# Editing a nanobody against a Rhodobacterales helix-turn-helix protein

The target was an HTH cro/C1-type domain-containing protein from Rhodobacterales, possibly a single domain of it.

Target sequence: MKNAETSTNDKYPYAEIGRRLRVLRETTGMNKADYAAICGYNYTRYINWESGHRRMMPDDAIILCEKFGVTLDFIYRGIEAQLPHSLLIAMSSKPRDKATKMSNETPE

Starting nanobody: QVQLQESGGGLVQAGGSLRLSCAASGSDLGDHPMGWYRQAPGKQREFVAISLPVADAYAGSVKGRFTISRDNAKNTVYLQMNSLEPEDTAVYYCNVAYRGKVYWGQGTQVTVSA

Predicted complex (target, then binder):
Amino acid sequence: MKNAETSTNDKYPYAEIGRRLRVLRETTGMNKADYAAICGYNYTRYINWESGHRRMMPDDAIILCEKFGVTLDFIYRGIEAQLPHSLLIAMSSKPRDKATKMSNETPE
Amino acid sequence: QVQLQESGGGLVQAGGSLRLSCAASGSDLGDHPMGWYRQAPGKQREFVAISLPVADAYAGSVKGRFTISRDNAKNTVYLQMNSLEPEDTAVYYCNVAYRGKVYWGQGTQVTVSA
Repeated sequence: MKNAETSTNDKYPYAEIGRRLRVLRETTGMNKADYAAICGYNYTRYINWESGHRRMMPDDAIILCEKFGVTLDFIYRGIEAQLPHSLLIAMSSKPRDKATKMSNETPE
Repeated sequence: QVQLQESGGGLVQAGGSLRLSCAASGSDLGDHPMGWYRQAPGKQREFVAISLPVADAYAGSVKGRFTISRDNAKNTVYLQMNSLEPEDTAVYYCNVAYRGKVYWGQGTQVTVSA
């Protein structure tokens, strides 16, 4: 629906990378602080990557490749062709709602 | 719909060991990230360990003492807890993400006596 972010993106030029980072983190159920800690990331740097304010550097992205089996092509270009199948399922969700979003909310 | 059932909790003396299990049903989870959290009375739920598709990771407070593992044939994840201390006393929960939603078990009590 509404793109996470804002339109102009002078402030968030890397929003699509950030979105993929967020979706990947959400497969773990972890909040940003715990997630950054297990990856060895500085918290402030991580939240700037996830928001799209800054671009994650390749050395940091490789850490996610080593933990999840994702690729740099996924992180930077959004290419999913070589991702592990279980991870694709974990990241996927039903289209939000064309029906109703009532009875089955989830507390995150 | 995924359901998670924790087991293996109990009373153990400090320095002892305990192994928790979390059996998933409703879907074959494969390598889905599956994690363990714990909540002591009056405290927030805190991260303990997670099994990721290629690696495992741990909270600093348990690193070296706890080991997560999984048996995909049984759709089950385990938490081996060694060198237990009273501060490890808590209800332990497992979780899994599946199709954009995170599921939690009901928890299993671990009590470590001095």

All structures and outcomes here were predicted by computer, and none was measured. Numbering runs sequentially along each chain rather than by an antibody scheme.

The starting design engaged the target through all three CDR loops. In CDR1, H32 lay against the target's helical S86, I89 and A90, and P33 against T27 and T28. In CDR2, I50 met target T28 and M30, while positions 52 to 55 ran along the helical stretch E66 to F68. Framework F47 covered target M30, D34 and I38, and CDR3 reached T27, G29, I89 and S92. This was the first working design, against which candidates were compared until one replaced it.

## L to S at position 29, A to P at position 55

This candidate came out behind in the prediction. In CDR1, S29 lost leucine's faint contact with target S86. In CDR2, A55 had formed a backbone hydrogen bond with target K67, whereas P55 only brushed E66 and K67. Proline has no backbone NH to donate, which may explain the loss.

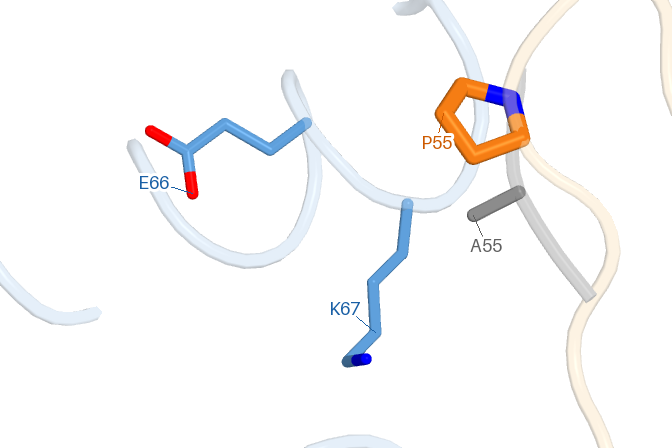
A to P at position 55 beside target E66 and K67, with the old side chain gray, the new one orange and target residues blue. These views use one predicted model apiece and draw its polar contacts as dashes; some don't hold up in repeat predictions, and the text doesn't count them.

## H to V at position 32, P to I at position 53

Predicted affinity held about level, and neither edit was kept. V32 retained target S86 and A90 but let go of I89. I53 stayed on target F68 and added L87, so one nonpolar contact may have offset another.

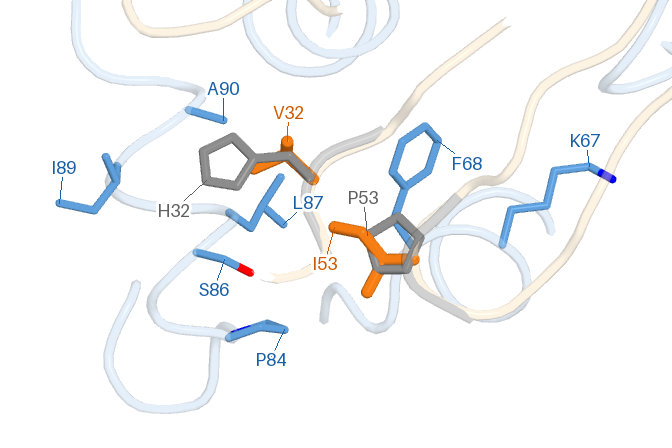
H to V at position 32 and P to I at position 53, near target F68, S86, L87, I89 and A90.

## P to K at position 53, Y to K at position 98

Predicted affinity fell steeply, and no reliable complex emerged. P53 had rested on target F68, and CDR3's Y98 on I89. Charged lysines probably suit these hydrophobic partners poorly, though either edit could have been responsible.

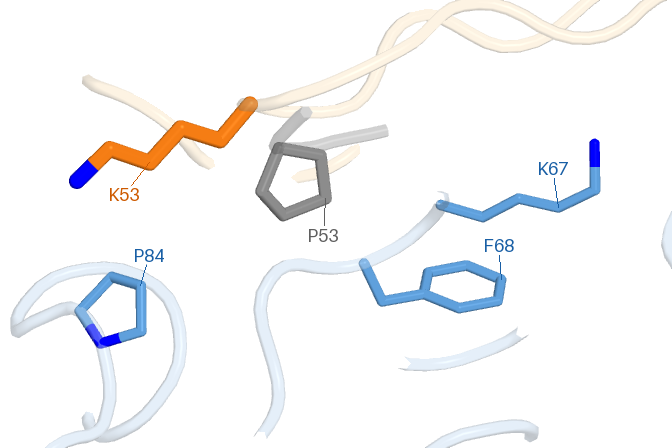
P to K at position 53, beside target K67, F68 and P84.

## V to P at position 54, A to S at position 55

The prediction put this pair behind. V54 had packed along target E66 to F68 and bonded to the K67 backbone, but P54 made no lasting contact. S55 hydrogen-bonded to the backbone of target E66 and K67, apparently without making up the difference.

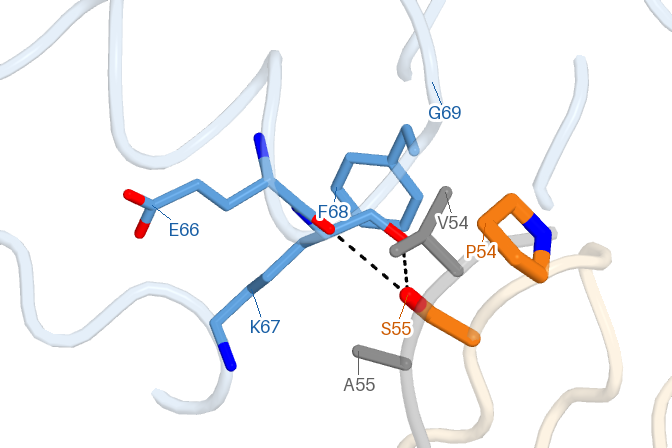
V to P at position 54 and A to S at position 55, along target E66 to G69.

## Y to W at position 58, A to K at position 97

This candidate finished far behind in the prediction, its placement uncertain. Y58 in CDR2 had only grazed target I38, while A97 in CDR3 sat against T27. A long, charged lysine may not fit where a methyl group had been, although the tryptophan could also have contributed.

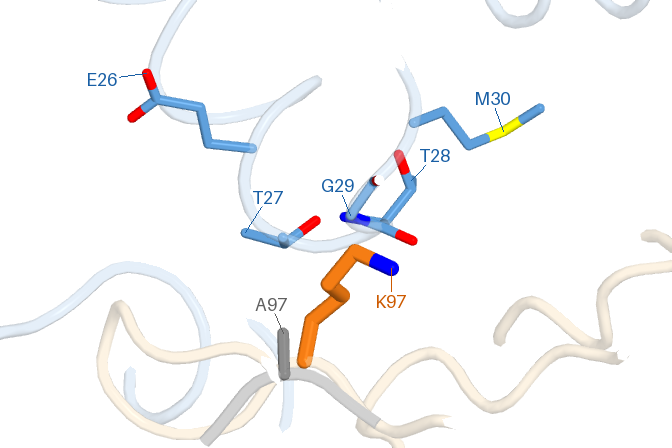
A to K at position 97, overlaid on the earlier pose beside target E26 to M30.

## P to E at position 33, I to L at position 50

Predicted affinity dropped sharply, with no dependable pose. P33 and I50 had together covered target T27, T28 and M30. Burying glutamate there seems the likelier problem, but leucine's different branching was not tested alone.

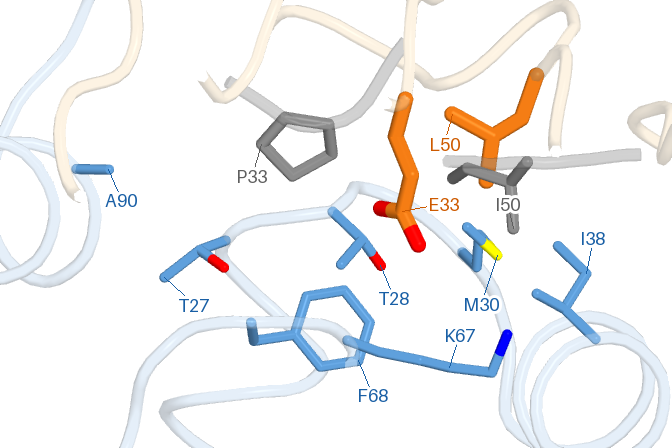
P to E at position 33 and I to L at position 50, near target T27, T28 and M30.

## A to W at position 55, A to Q at position 97

These edits came out far behind in the prediction, and the nanobody could not be placed with confidence. The alanines had lain against target K67 and T27, respectively. Their much larger replacements may have crowded those helices.

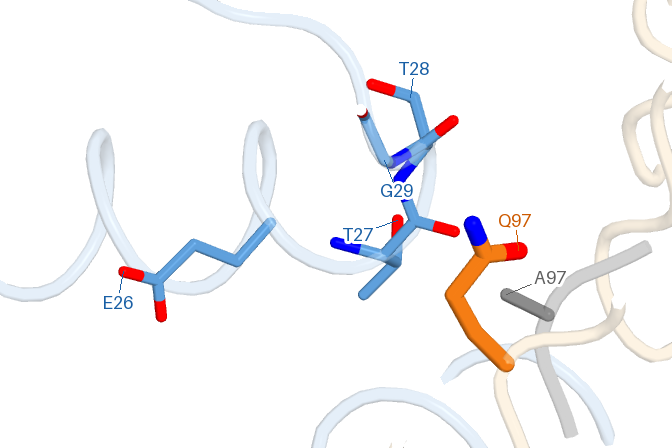
A to Q at position 97, beside target E26 to G29.

## H to F at position 32, R to W at position 99

Predicted affinity rose, and this candidate became the working design. F32 kept histidine's partners, target S86, I89 and A90. In CDR3, R99 had only skimmed the target, whereas W99 packed against I89 and S92 to P95 and made a backbone hydrogen bond with I89. The broad ring plausibly helped, though the edits were not separated. Elsewhere, the binder's D31 gained a backbone bond to target S86, and P33 traded T27 and T28 for A90.

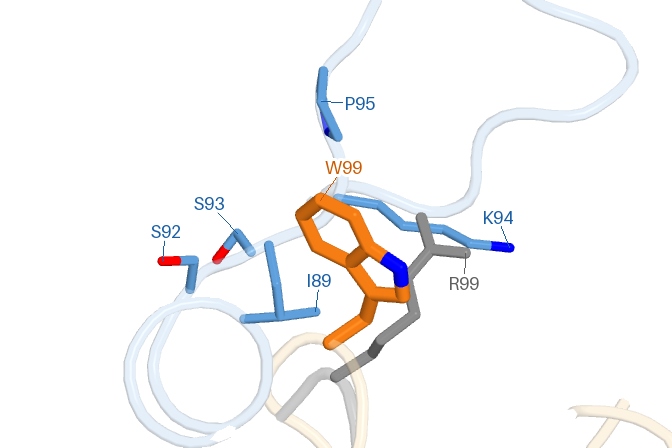
R to W at position 99, beside target I89 and S92 to P95.

## I to P at position 50, L to W at position 52

The prediction left this candidate far behind. W52 extended beyond leucine's partner, target F68, to T27, T28 and L87. However, P50 gave up isoleucine's contacts with T28 and M30, and framework F47 lost target D34. The bulkier ring evidently did not make up for the lost packing, and may have disturbed it.

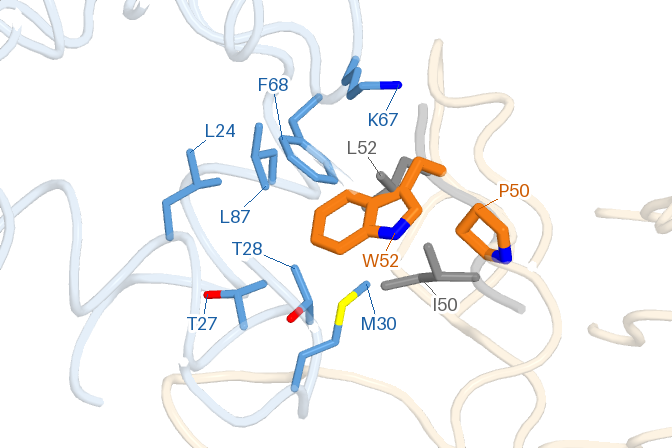
I to P at position 50 and L to W at position 52, near target T27, T28, M30, F68 and L87.

## F to L at position 32, A to T at position 97

Predicted affinity was essentially unchanged, so the working design stood. L32 lost target I89, while T97 kept alanine's packing on T27 and added a hydrogen bond to its backbone. Position 97 thus appeared to have room for a small branched residue.

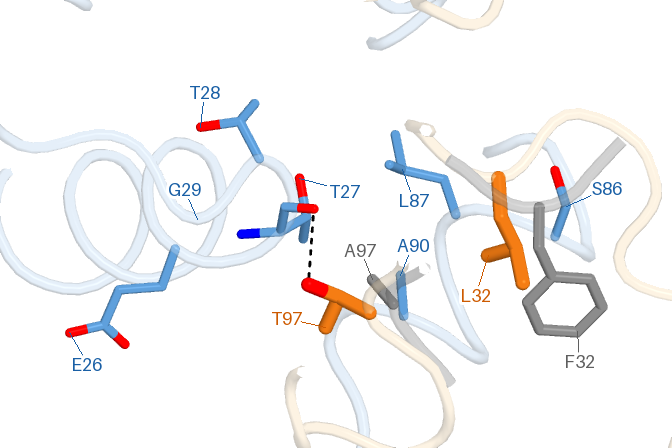
F to L at position 32 and A to T at position 97, near target T27, S86 and A90.

## V to L at position 54, W to Y at position 99

This candidate came out ahead in the prediction, and both edits were carried forward. V54 had by then been touching only target F68 and G69. L54 added E66 and K67 and restored the backbone bond with K67. Y99 retained most of tryptophan's packing but lost target S93 and the bond with I89. The pose also shifted, returning the binder's P33 to target T27 and T28, so leucine's longer reach is only one possible explanation.

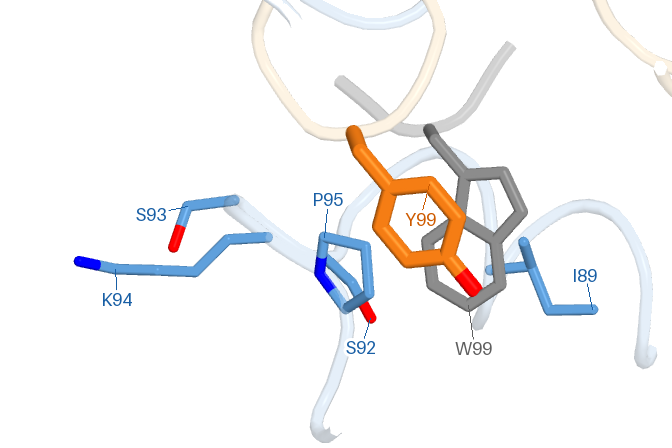
W to Y at position 99, beside target I89 and S92 to P95.

## L to D at position 52, K to Y at position 101

Predicted affinity fell a long way, and no trustworthy pose remained. L52 had packed against target K67 and F68, while CDR3's K101 scarcely met target N104. Placing a carboxylate against the F68 ring was probably the costlier change.

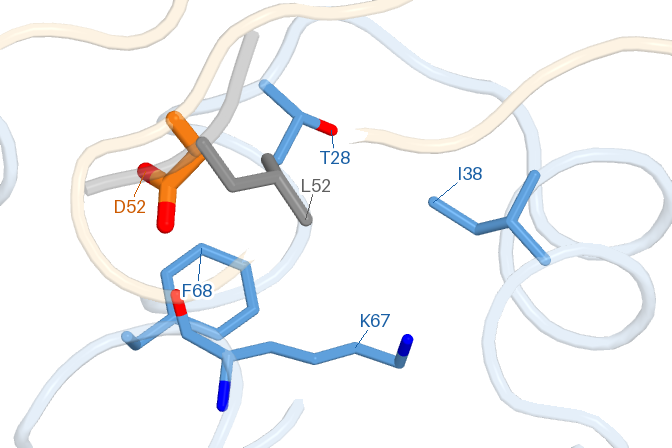
L to D at position 52, overlaid on the earlier pose near target T28, I38, K67 and F68.

## F to T at position 32, Y to G at position 99

The prediction rated this pair about even, and it was not adopted. T32 made only glancing contact with target S86 and A90. G99 shed tyrosine's packing but formed a backbone bond with target I89. The contacts do not explain why losing both rings cost so little.

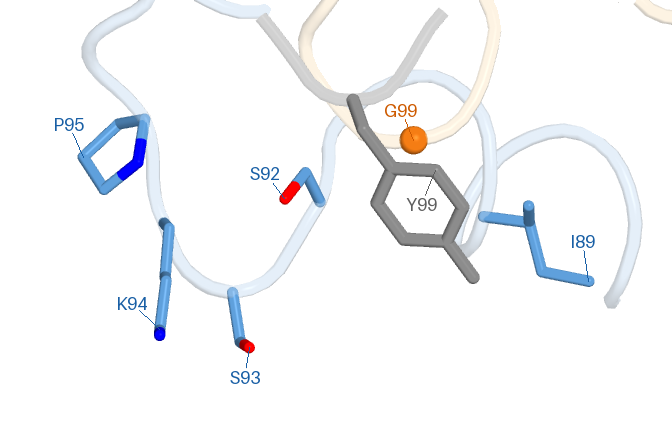
Y to G at position 99, beside target I89 and S92 to P95.

## D to Y at position 31, A to V at position 97

Predicted affinity rose with these edits, and both entered the working design. In CDR1, Y31 made a backbone hydrogen bond to target S86, which D31 had been only brushing. V97 stayed on target T27, perhaps filling the space better than alanine. The binder's P33 and P53 also gained target L87, and Y99 bonded to the I89 backbone, so the benefit may have been spread across the interface.

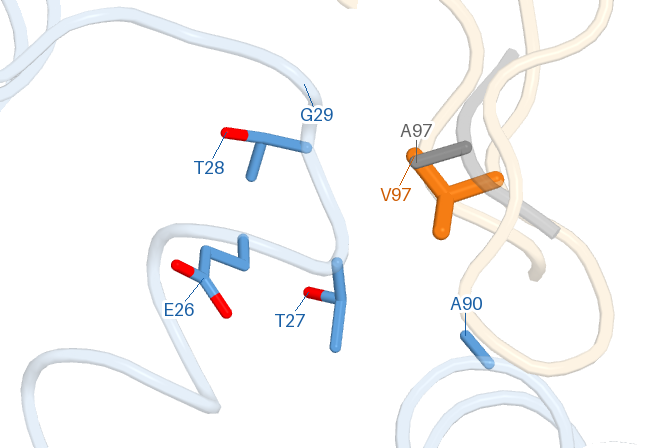
A to V at position 97, near target E26 to G29 and A90.

## F to N at position 32, G to V at position 100

Predicted affinity stayed about the same, and the working design was retained. N32 exchanged packing on target I89 and A90 for hydrogen bonds to S86 and L87. In CDR3, V100 kept glycine's backbone bond with target A90, lost the one with S92, and packed on M91 and S92. These gains may have been offset as the binder's Y31 lost its bond and P33 and P53 left target L87.

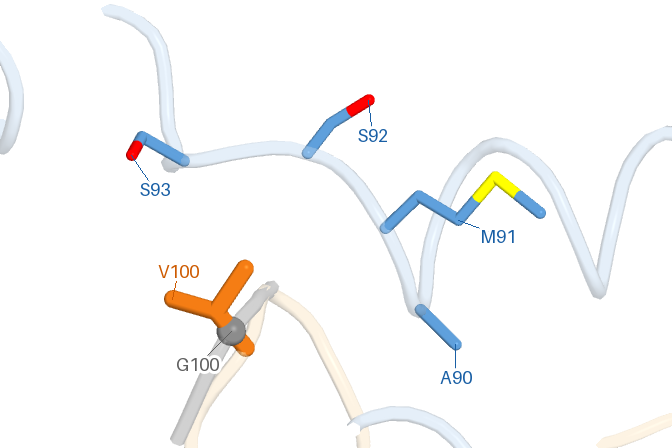
G to V at position 100, beside target A90 to S93.

## L to K at position 52, Y to G at position 99

This candidate fell far behind in the prediction and had no credible pose. L52 had lain on target K67 and F68, and Y99 on I89 and S92. Since G99 had been tolerated earlier, the likelier cause was K52, which put a positive charge beside a lysine and an aromatic ring.

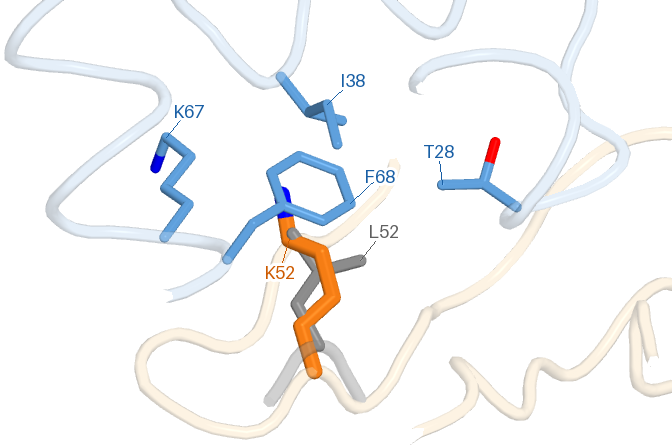
L to K at position 52, overlaid on the earlier pose near target T28, I38, K67 and F68.

## A to Y at position 55, G to D at position 100

Predicted affinity fell heavily. Y55 still packed on target K67, but D100 lost glycine's backbone bonds with A90 and S92 and made no stable contact. The pose shifted, taking the binder's P33 off target T27 and L87. Valine had been tolerated at position 100, so aspartate's charge or the bulk of Y55 may have been to blame.

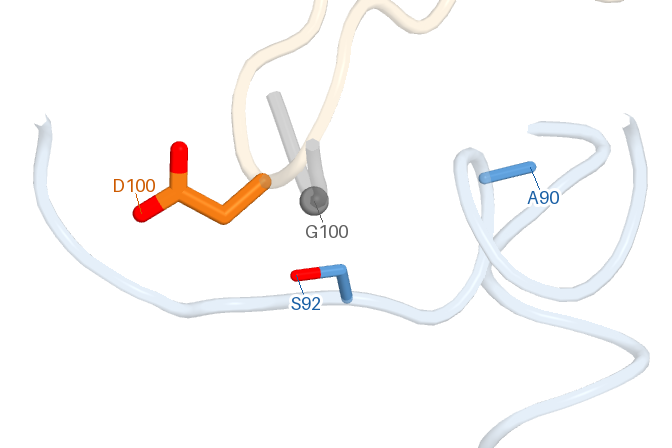
G to D at position 100, beside target A90 and S92.

## The final design and what the target wants

The best design carried Y31, F32, L54, V97 and Y99. It came out far ahead of the start in the prediction, with a confidently modelled interface.

Final sequence: QVQLQESGGGLVQAGGSLRLSCAASGSDLGYFPMGWYRQAPGKQREFVAISLPLADAYAGSVKGRFTISRDNAKNTVYLQMNSLEPEDTAVYYCNVVYYGKVYWGQGTQVTVSA

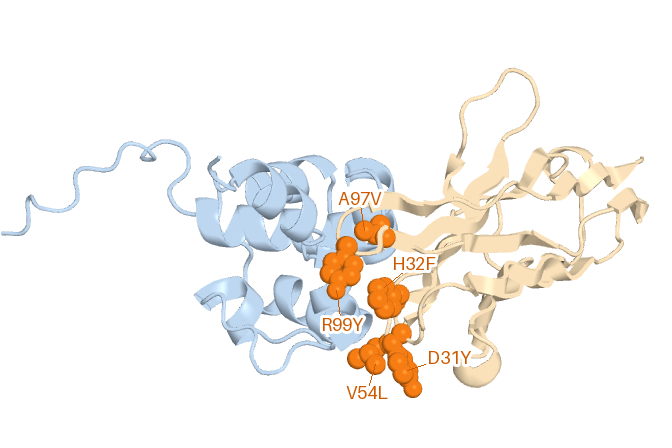
The final complex, with the target pale blue, the binder pale orange and side chains that differ from the start as orange spheres.

The predictions favor a largely nonpolar centre, with binder P33 and I50 on target T27, T28 and M30, and L52 and P53 on F68. Framework F47 covers target M30, D34 and I38, and Y98 rests on I89. Position 97 appears to suit a compact residue such as valine against target T27.

Around that centre, the predictions favor backbone hydrogen bonds from binder L54 to target K67, Y31 to S86, Y99 to I89, and G100 to A90 and S92. Position 55 did best as alanine. Positions 32 and 99 ended up aromatic but tolerated much smaller residues.

Because edits came in pairs, the warnings are inferences. The predictions argue against charge at binder positions 33, 52, 53, 97, 98 and 100, proline at 50, 54 and 55, large rings at 52 and 55, and long side chains at 97.